Scientist: The target is the probable transcription termination protein NusA from Thermoprotei: MPEIKLTPEGMRFLSLFQDFTKVTARDCIIDEEGNRIVFLVDPSDMGLAIGKNGANVKRLRKVLNREVEVVAYSNSLEDMVKNLMMPARVRSIRLVQTDSKKTLYITVAGEDKGLAIGKNGKNVSRAKLILKRYMDVDSVVIV

The starting antibody Fv, numbered sequentially along each chain, is: VH: QVQLVQSGAEVKKPGASVKVSCKASGYTFTSYVIHWVRQAPGQGLEWMGYINPSKGTAKYNEKFRGKATMTSDTSASTAYMELSSLRSDDTAVYYCARESDLGIEFAYWGQGTTVTVSS VL: DIVMTQSPSTLSASVGDRVTITCKASQDIVFVLAWYQQKPGKAPKLLISDASTLESGVPSRFSGSGSGTEFTLTISSLQPDDFATYFCQQVLISPYTFGQGTKLEIK

Structure prediction before any mutation:
């Protein structure tokens, strides 16, 4: 796992997340352009982090006054991509490197392409941020 | 339907230890943390910490670090709190509590366990 | 730690009265505040969550308001069952601190 450096603001969000959800997140990604905070948690903690009927996430959005998303973390590129793309069904992935650029092609079920990209590209943008940070992926293409 | 049933009252001498149990029923035990709250005679309520049964990890109010040890047994749906090196000022009622179904406030409470420490 | 200060410490009132109990936080807790009722020898009972949300089974004469650092619990028409001690609690940042309590007594 590459070294991840947290800002003072990021550390404050992680502390608040833990106090509120009782889950220790692995990391948080502050997406200024998307006006959201994305928390990465162990898969086994997803239920507690989200809360029954999503109640914890809904309340966190009100407290933080911005969008809050929770994503299950994996060390496996394929599993991480599956987690990022949910509920879109991932069929396969292909990582292509040319010189200094790594491009990840993600093949989803035909009817799920809109889900994978998300409204205004918000979901694929989230995937790009996280995969760049953890997997050194420079570009993501939904097929 | 959610129910928390605590172990009975304890009388202890200074220097001893005590372990209070909190048996949960009516919900999935690993889906919620169990908080511990104390109330000294004639005093208010004081949050001590919680145990996360799914991870087996606890978080403590720093005031009680080293005094309290919080654990759980998922096969028995039971949370425990052990108090060590008891002093007379540890005399209190100790409650376990669970958060509401959709919130983080303490909706479900055990009946309380009175621990009396006297020489 | 966030200090929760209730006022008054003791309140004497008659059946039918409108009573107000206040709770002040030493720092901004947004709306993440609970109100509890406790009768002698009993565990606390949750009345209000998120500063103003009435818990199921709690009579509608109870209401909560406020945000930031100042909060109130109001009983619009006091009933005999309402004589008890009331606690506020912030649940935003650990340690999850309680107010010192307000004892509501029959006049």
């Amino acid at each position: 796992m590459p070294e991840i450096k947290l800002t003072p603001e990021g550390m404050r969000f992680l502390s608040l997340f833990q106090d509120f959800t009782k889950v220790t997140a692995r990391d948080c990604i502050i997406d200024e352009e998307g006006n959201r905070i994305v928390f990465l948690v162990d898969p086994s903690d997803m239920g507690l982090a989200i809360g029954k009927n999503g109640a914890n996430v809904k309340r966190l959005r009100k407290v933080l006054n911005r969008e809050v998303e929770v994503v299950a973390y994996s060390n496996s590129l394929e599993d991480m991509v599956k987690n990022l793309m949910m509920p879109a069904r991932v069929r396969s992935i292909r990582l292509v490197q040319t010189d200094s650029k790594k491009t990840l092609y993600i093949t989803v079920a035909g009817e799920d392409k809109g889900l994978a990209i998300g409204k205004n590209g918000k979901n694929v943008s989230r995937a790009k941020l996280i995969l760049k940070r953890y997997m050194d992926v420079d570009s993501v293409v939904i097929v | 339907q959610v129910q928390l049933v605590q172990s009975g009252a304890e009388v202890k001498k200074p220097g001893a230890s005590v372990k209070v149990s909190c048996k949960a029923s009516g919900y999935t035990f690993t889906s919620y943390v169990i908080h511990w709250v104390r109330q000294a005679p004639g005093q208010g309520l004081e949050w001590m910490g919680y145990i996360n049964p799914s991870k087996g990890t606890a978080k403590y109010n720093e005031k009680f670090r080293g005094k309290a040890t919080m654990t759980s047994d998922t096969s028995a749906s039971t949370a425990y709190m052990e108090l060590s090196s008891l002093r007379s000022d540890d005399t209190a009622v100790y409650y376990c509590a669970r958060e509401s179904d959709l919130g983080i406030e303490f909706a479900y409470w055990g009946q309380g366990t009175t621990v009396t420490v006297s020489s | 730690d966030i200090v929760m200060t209730q006022s008054p410490s003791t309140l004497s009132a008659s059946v039918g009265d409108r009573v107000t109990i206040t709770c002040k936080a030493s720092q901004d807790i947004v709306f993440v505040l609970a109100w509890y009722q406790q009768k002698p020898g009993k565990a606390p009972k949750l009345l209000i969550s998120d500063a103003s949300t009435l818990e199921s089974g709690v009579p509608s004469r109870f209401s909560g308001s406020g945000s930031g650092t100042e909060f109130t619990l109001t009983i619009s028409s006091l009933q005999p069952d309402d004589f008890a001690t009331y606690f506020c609690q912030q649940v935003l940042i650990s340690p999850y601190t309680f107010g010192q309590g307000t004892k509501l007594e029959i006049k």

Colleague: All structures and shifts in binding here come from prediction, not measurement.

Scientist: What does the first round, light-chain L92V in CDR-L3, do?

Colleague: It is predicted to be neutral, so the starting design remains the incumbent. Leucine rests against the target's L16 and F20, whereas the shorter valine reaches only F20. Light-chain V30 picks up target V63, which may offset the loss.

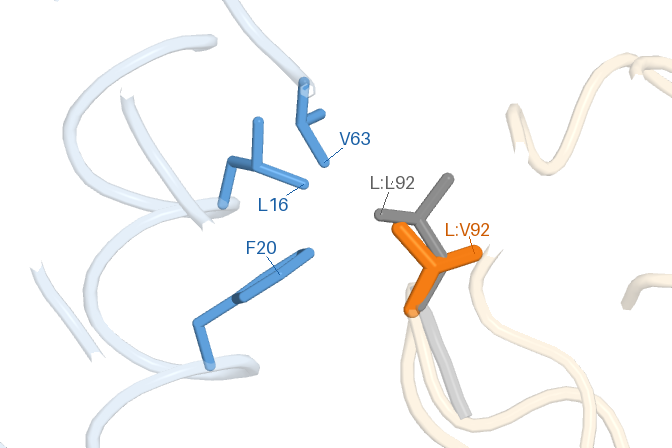
Light-chain L92V, with the old side chain gray, the new one orange, and target L16, F20 and V63 blue. In every panel, a dashed line is a polar contact in that particular model; the discussion ignores those that don't recur across predictions.

Scientist: And next door, light-chain I93L?

Colleague: That replacement is predicted to be tolerated, but is not kept. Isoleucine only grazes target L16 and D19, and leucine settles more closely against L16 to no evident advantage.

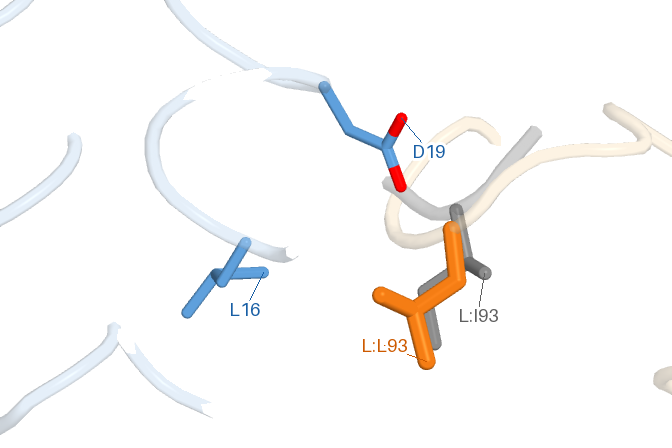
Light-chain I93L beside target L16 and D19.

Scientist: How about heavy-chain G103W in CDR-H3?

Colleague: It is predicted to be strongly deleterious, and glycine stays. Glycine just brushes target R59, while the tryptophan variant cannot be placed reliably. The loop may need glycine's flexibility or lack room for a large ring.

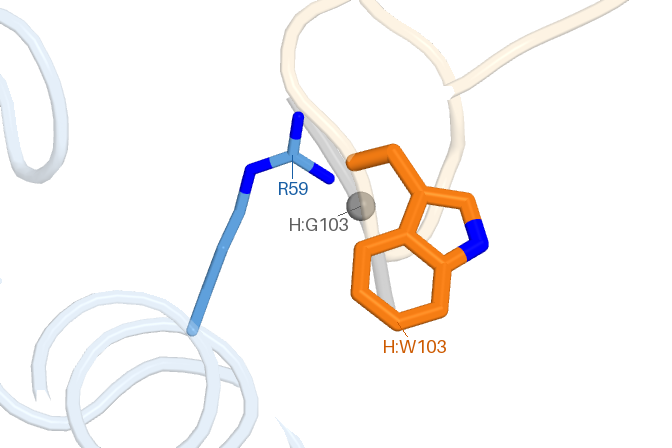
Heavy-chain G103W with target R59.

Scientist: What of heavy-chain Y50E in CDR-H2?

Colleague: The predicted effect is sharply negative, so the incumbent stands. Tyrosine lies against target K22. Glutamate might seem a natural partner for lysine, but it yields no trustworthy model. Perhaps the lysine's long hydrocarbon stem needs the ring, since heavy-chain E99 already pairs with its charge.

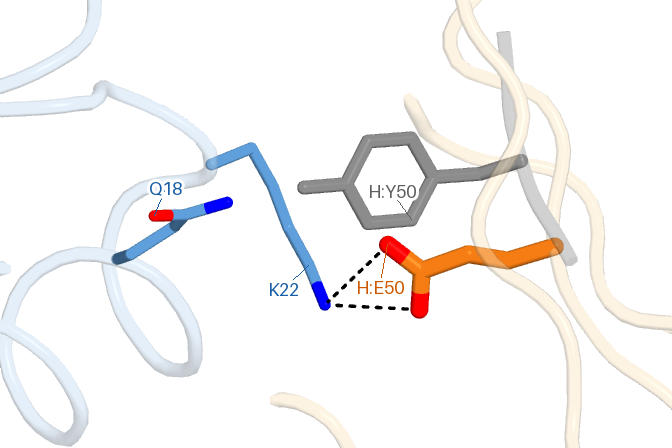
Heavy-chain Y50E near target Q18 and K22.

Scientist: And light-chain D50Q in CDR-L2?

Colleague: It is predicted to be severely damaging and is dropped. Aspartate forms a salt bridge with target R59, which uncharged glutamine cannot. That is a plausible cause, though the variant's structure is too uncertain to confirm it.

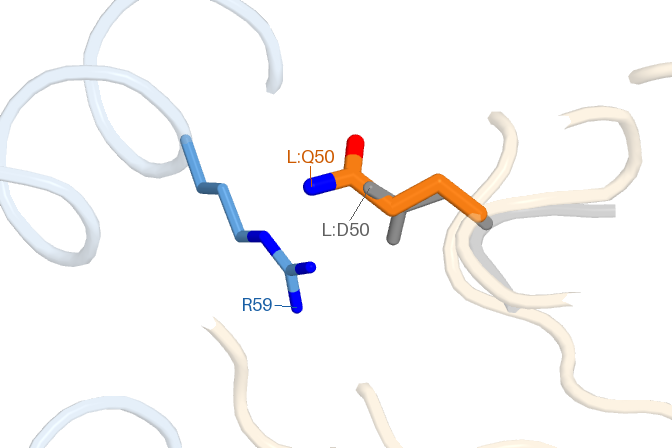
Light-chain D50Q with target R59.

Scientist: What happens with heavy-chain D101Y in CDR-H3?

Colleague: The predicted effect is negative, so aspartate remains. Its salt bridge to target K52 gives way to simple packing by tyrosine. Light-chain Y96 gains contact with target D19, but apparently that does not repay the lost charge pair.

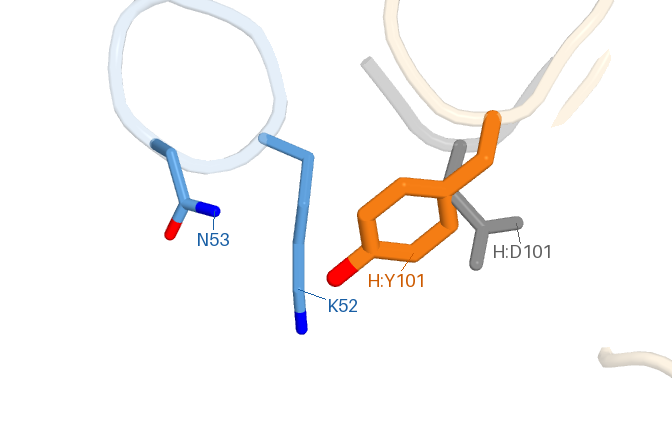
Heavy-chain D101Y beside target K52 and N53.

Scientist: How does light-chain L92F fare?

Colleague: It is predicted to be beneficial and becomes the incumbent. Phenylalanine keeps target L16 and F20 and extends to V63. The larger ring probably spans this hydrophobic patch on the target's helices more fully than leucine or valine.

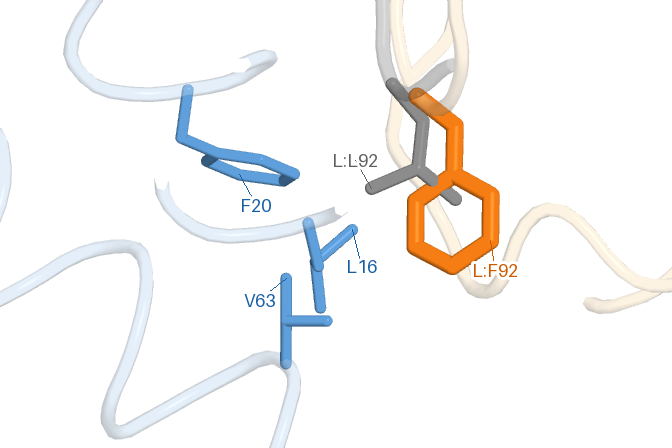
Light-chain L92F among target L16, F20 and V63.

Scientist: On that background, what about heavy-chain K55R in CDR-H2?

Colleague: The replacement is predicted to be neutral and is not adopted. Here lysine forms a salt bridge with target D45. Arginine bridges both D42 and D45 and hydrogen-bonds to S44, yet either positive side chain seems sufficient for this acidic spot.

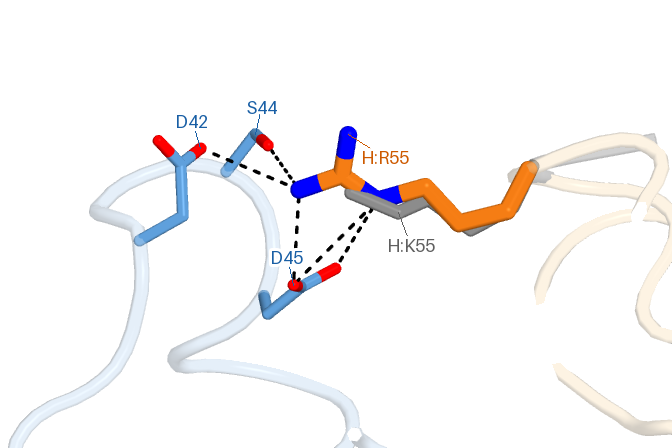
Heavy-chain K55R with target D42, S44 and D45.

Scientist: And heavy-chain I104L in CDR-H3?

Colleague: This one is predicted to be advantageous and is carried forward. Both isomers sit against target F20 and R59. Elsewhere, light-chain Y96 gains a hydrogen bond to target D19, while light-chain V32 loses touch with F20. Leucine's shape may fit better, but the contacts offer no clear explanation.

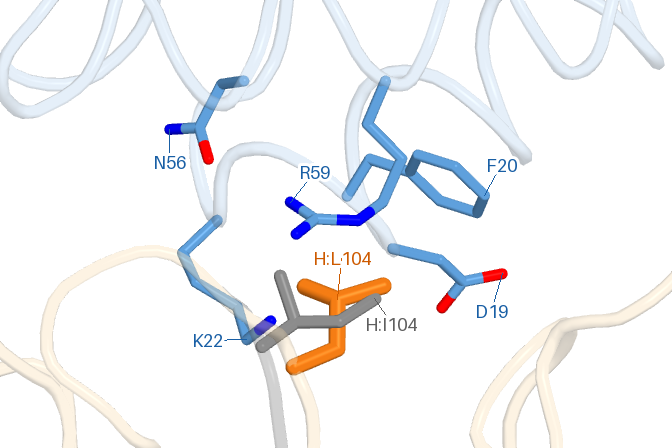
Heavy-chain I104L amid target D19, F20, K22, N56 and R59.

Scientist: What comes of pairing heavy-chain L102E in CDR-H3 with light-chain V30H in CDR-L1?

Colleague: Their predicted effect is positive, and both join the incumbent. Glutamate retains leucine's packing against target K52 and A55 and its backbone hydrogen bond to R59, and adds packing and a hydrogen bond with N53. Histidine leans on target V63, which valine hardly reached. An acidic residue plausibly suits that polar, basic stretch, but neither replacement can be credited alone.

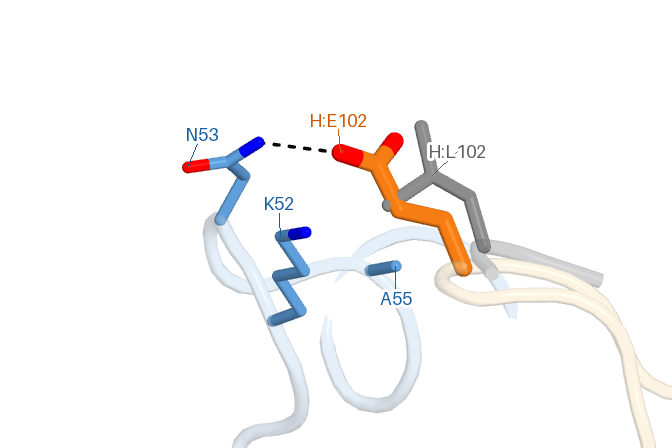
Heavy-chain L102E beside target K52, N53 and A55.

Scientist: What does heavy-chain N52R in CDR-H2 do?

Colleague: It is predicted to be tolerated, leaving the incumbent unchanged. Asparagine hydrogen-bonds to the backbone of target K22. Arginine instead forms a salt bridge with D45 and touches L48, apparently an even trade.

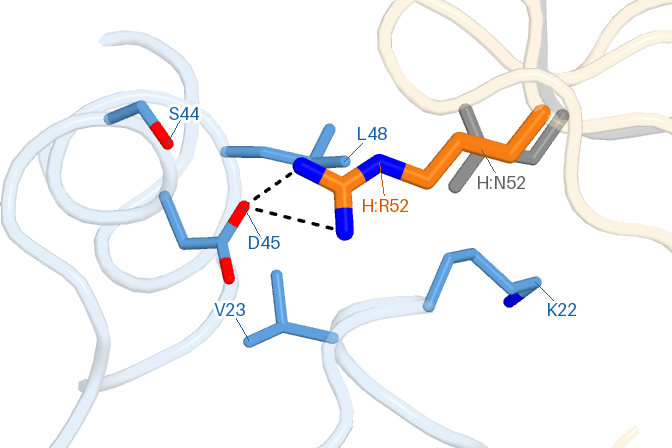
Heavy-chain N52R near target K22, D45 and L48.

Scientist: How about heavy-chain K55R together with heavy-chain E102P?

Colleague: The pair is predicted to be deleterious, and neither is kept. Arginine preserves the bridge to target D45. Proline holds only target A55, giving up K52, N53 and the backbone hydrogen bond to R59. Those losses probably outweigh a regained salt bridge between light-chain D50 and target R59.

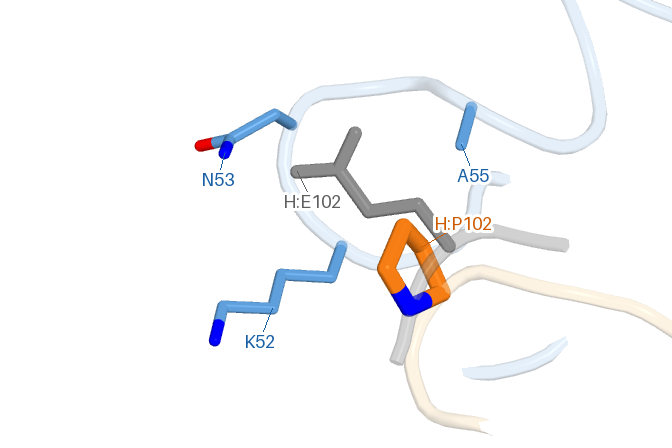
Heavy-chain E102P with target K52, N53 and A55.

Scientist: And heavy-chain K55R alone, on this incumbent?

Colleague: Again it is predicted to be neutral, so lysine stays, although arginine adds target D42 to the pairing with D45. That points to proline as the source of the previous round's decline.

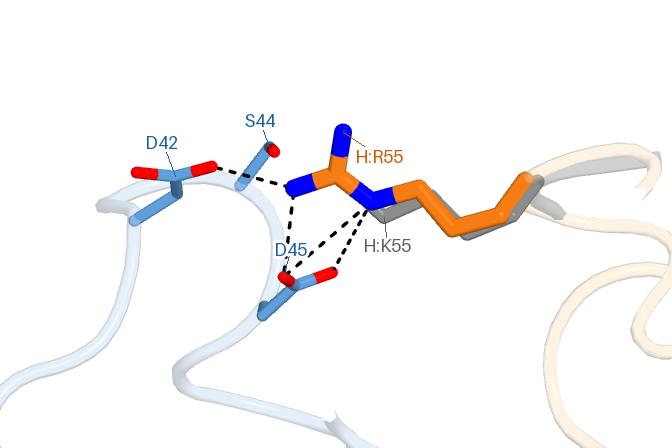
Heavy-chain K55R beside target D42, S44 and D45.

Scientist: What about light-chain I93V with light-chain S94F, both in CDR-L3?

Colleague: Together they are predicted to be damaging and are discarded. Valine, like isoleucine, scarcely meets the target. Phenylalanine keeps the backbone hydrogen bond to target D19 and presses against D19 and K22, but the hydrogen bonds to D19 from serine's hydroxyl and light-chain Y96 disappear. That loss is a likely cause, though the two replacements are not separated.

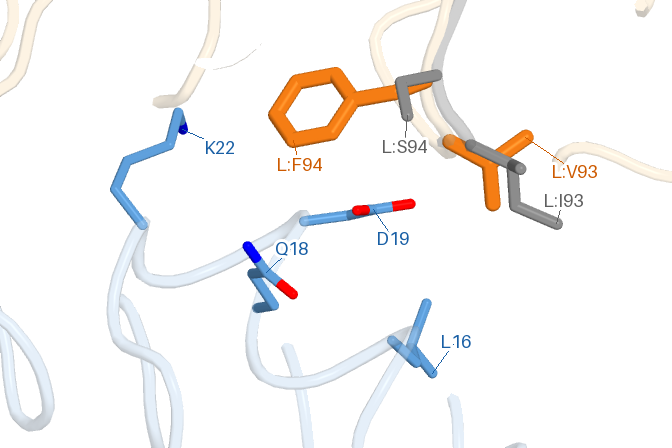
Light-chain S94F and I93V with target L16, Q18, D19 and K22.

Scientist: How does heavy-chain L104E turn out?

Colleague: The predicted effect is strongly negative, so leucine is retained. Glutamate still lies against target F20 and R59, and both it and heavy-chain E105 form salt bridges with R59. However, heavy-chain E102 loses its packing against target K52 and N53 and its backbone bond to R59. Burying a charge beside F20 and disturbing the loop probably cost more than the bridges return.

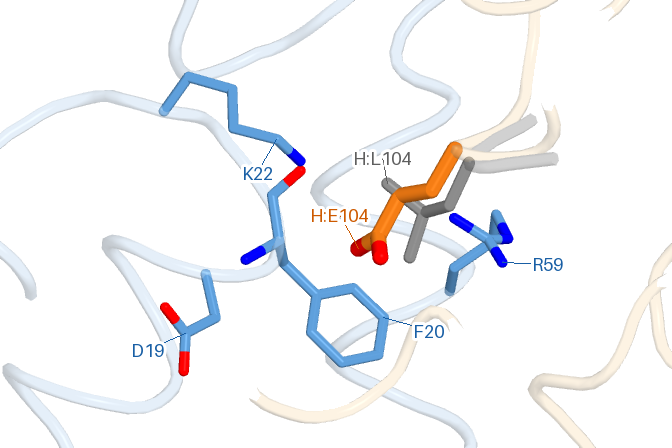
Heavy-chain L104E amid target D19, F20, K22 and R59.

Scientist: And heavy-chain S54Y in CDR-H2?

Colleague: It is predicted to be neutral and is not taken up. Serine skims target L48, while tyrosine covers S44 and L48 and hydrogen-bonds to the S44 backbone. The contacts do not explain why this brings no gain.

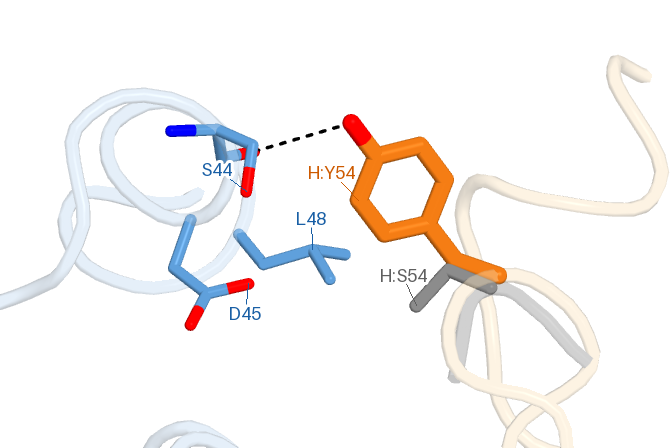
Heavy-chain S54Y near target S44, D45 and L48.

Scientist: Which design is best overall?

Colleague: The one carrying heavy-chain L102E and I104L with light-chain V30H and L92F. It is predicted to be far better than the start, and its interface is modelled with confidence: VH: QVQLVQSGAEVKKPGASVKVSCKASGYTFTSYVIHWVRQAPGQGLEWMGYINPSKGTAKYNEKFRGKATMTSDTSASTAYMELSSLRSDDTAVYYCARESDEGLEFAYWGQGTTVTVSS VL: DIVMTQSPSTLSASVGDRVTITCKASQDIHFVLAWYQQKPGKAPKLLISDASTLESGVPSRFSGSGSGTEFTLTISSLQPDDFATYFCQQVFISPYTFGQGTKLEIK

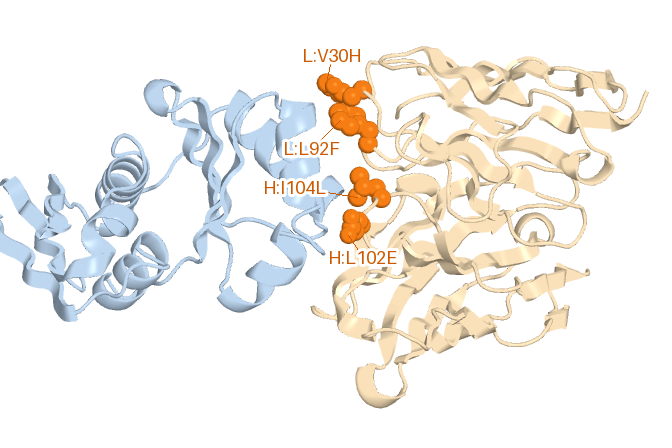
The final complex, with the target pale blue, the binder pale orange and side chains that differ from the start as orange spheres.

Scientist: So what does this target want from a binder?

Colleague: The predictions favor hydrophobic packing around target F20, surrounded by matched polar groups. That means phenylalanine at light-chain 92 across target L16, F20 and V63, and leucine at heavy-chain 104 against F20 and R59. Target K22 takes the ring of heavy-chain Y50 and the charge of heavy-chain E99, while target K52 takes an acid at heavy-chain 101. Target D19 accepts hydrogen bonds from light-chain S94 and Y96 and pairs with heavy-chain K59. Heavy-chain E102 and light-chain H30 are favored as a pair, and either lysine or arginine serves at heavy-chain 55.

They argue against tryptophan at heavy-chain 103, proline at heavy-chain 102, and glutamate at heavy-chain 50 or 104. They also favor keeping light-chain D50, even though its bridge to target R59 is absent from the final model. Extra contacts around target S44 and L48 bring no predicted gain in binding.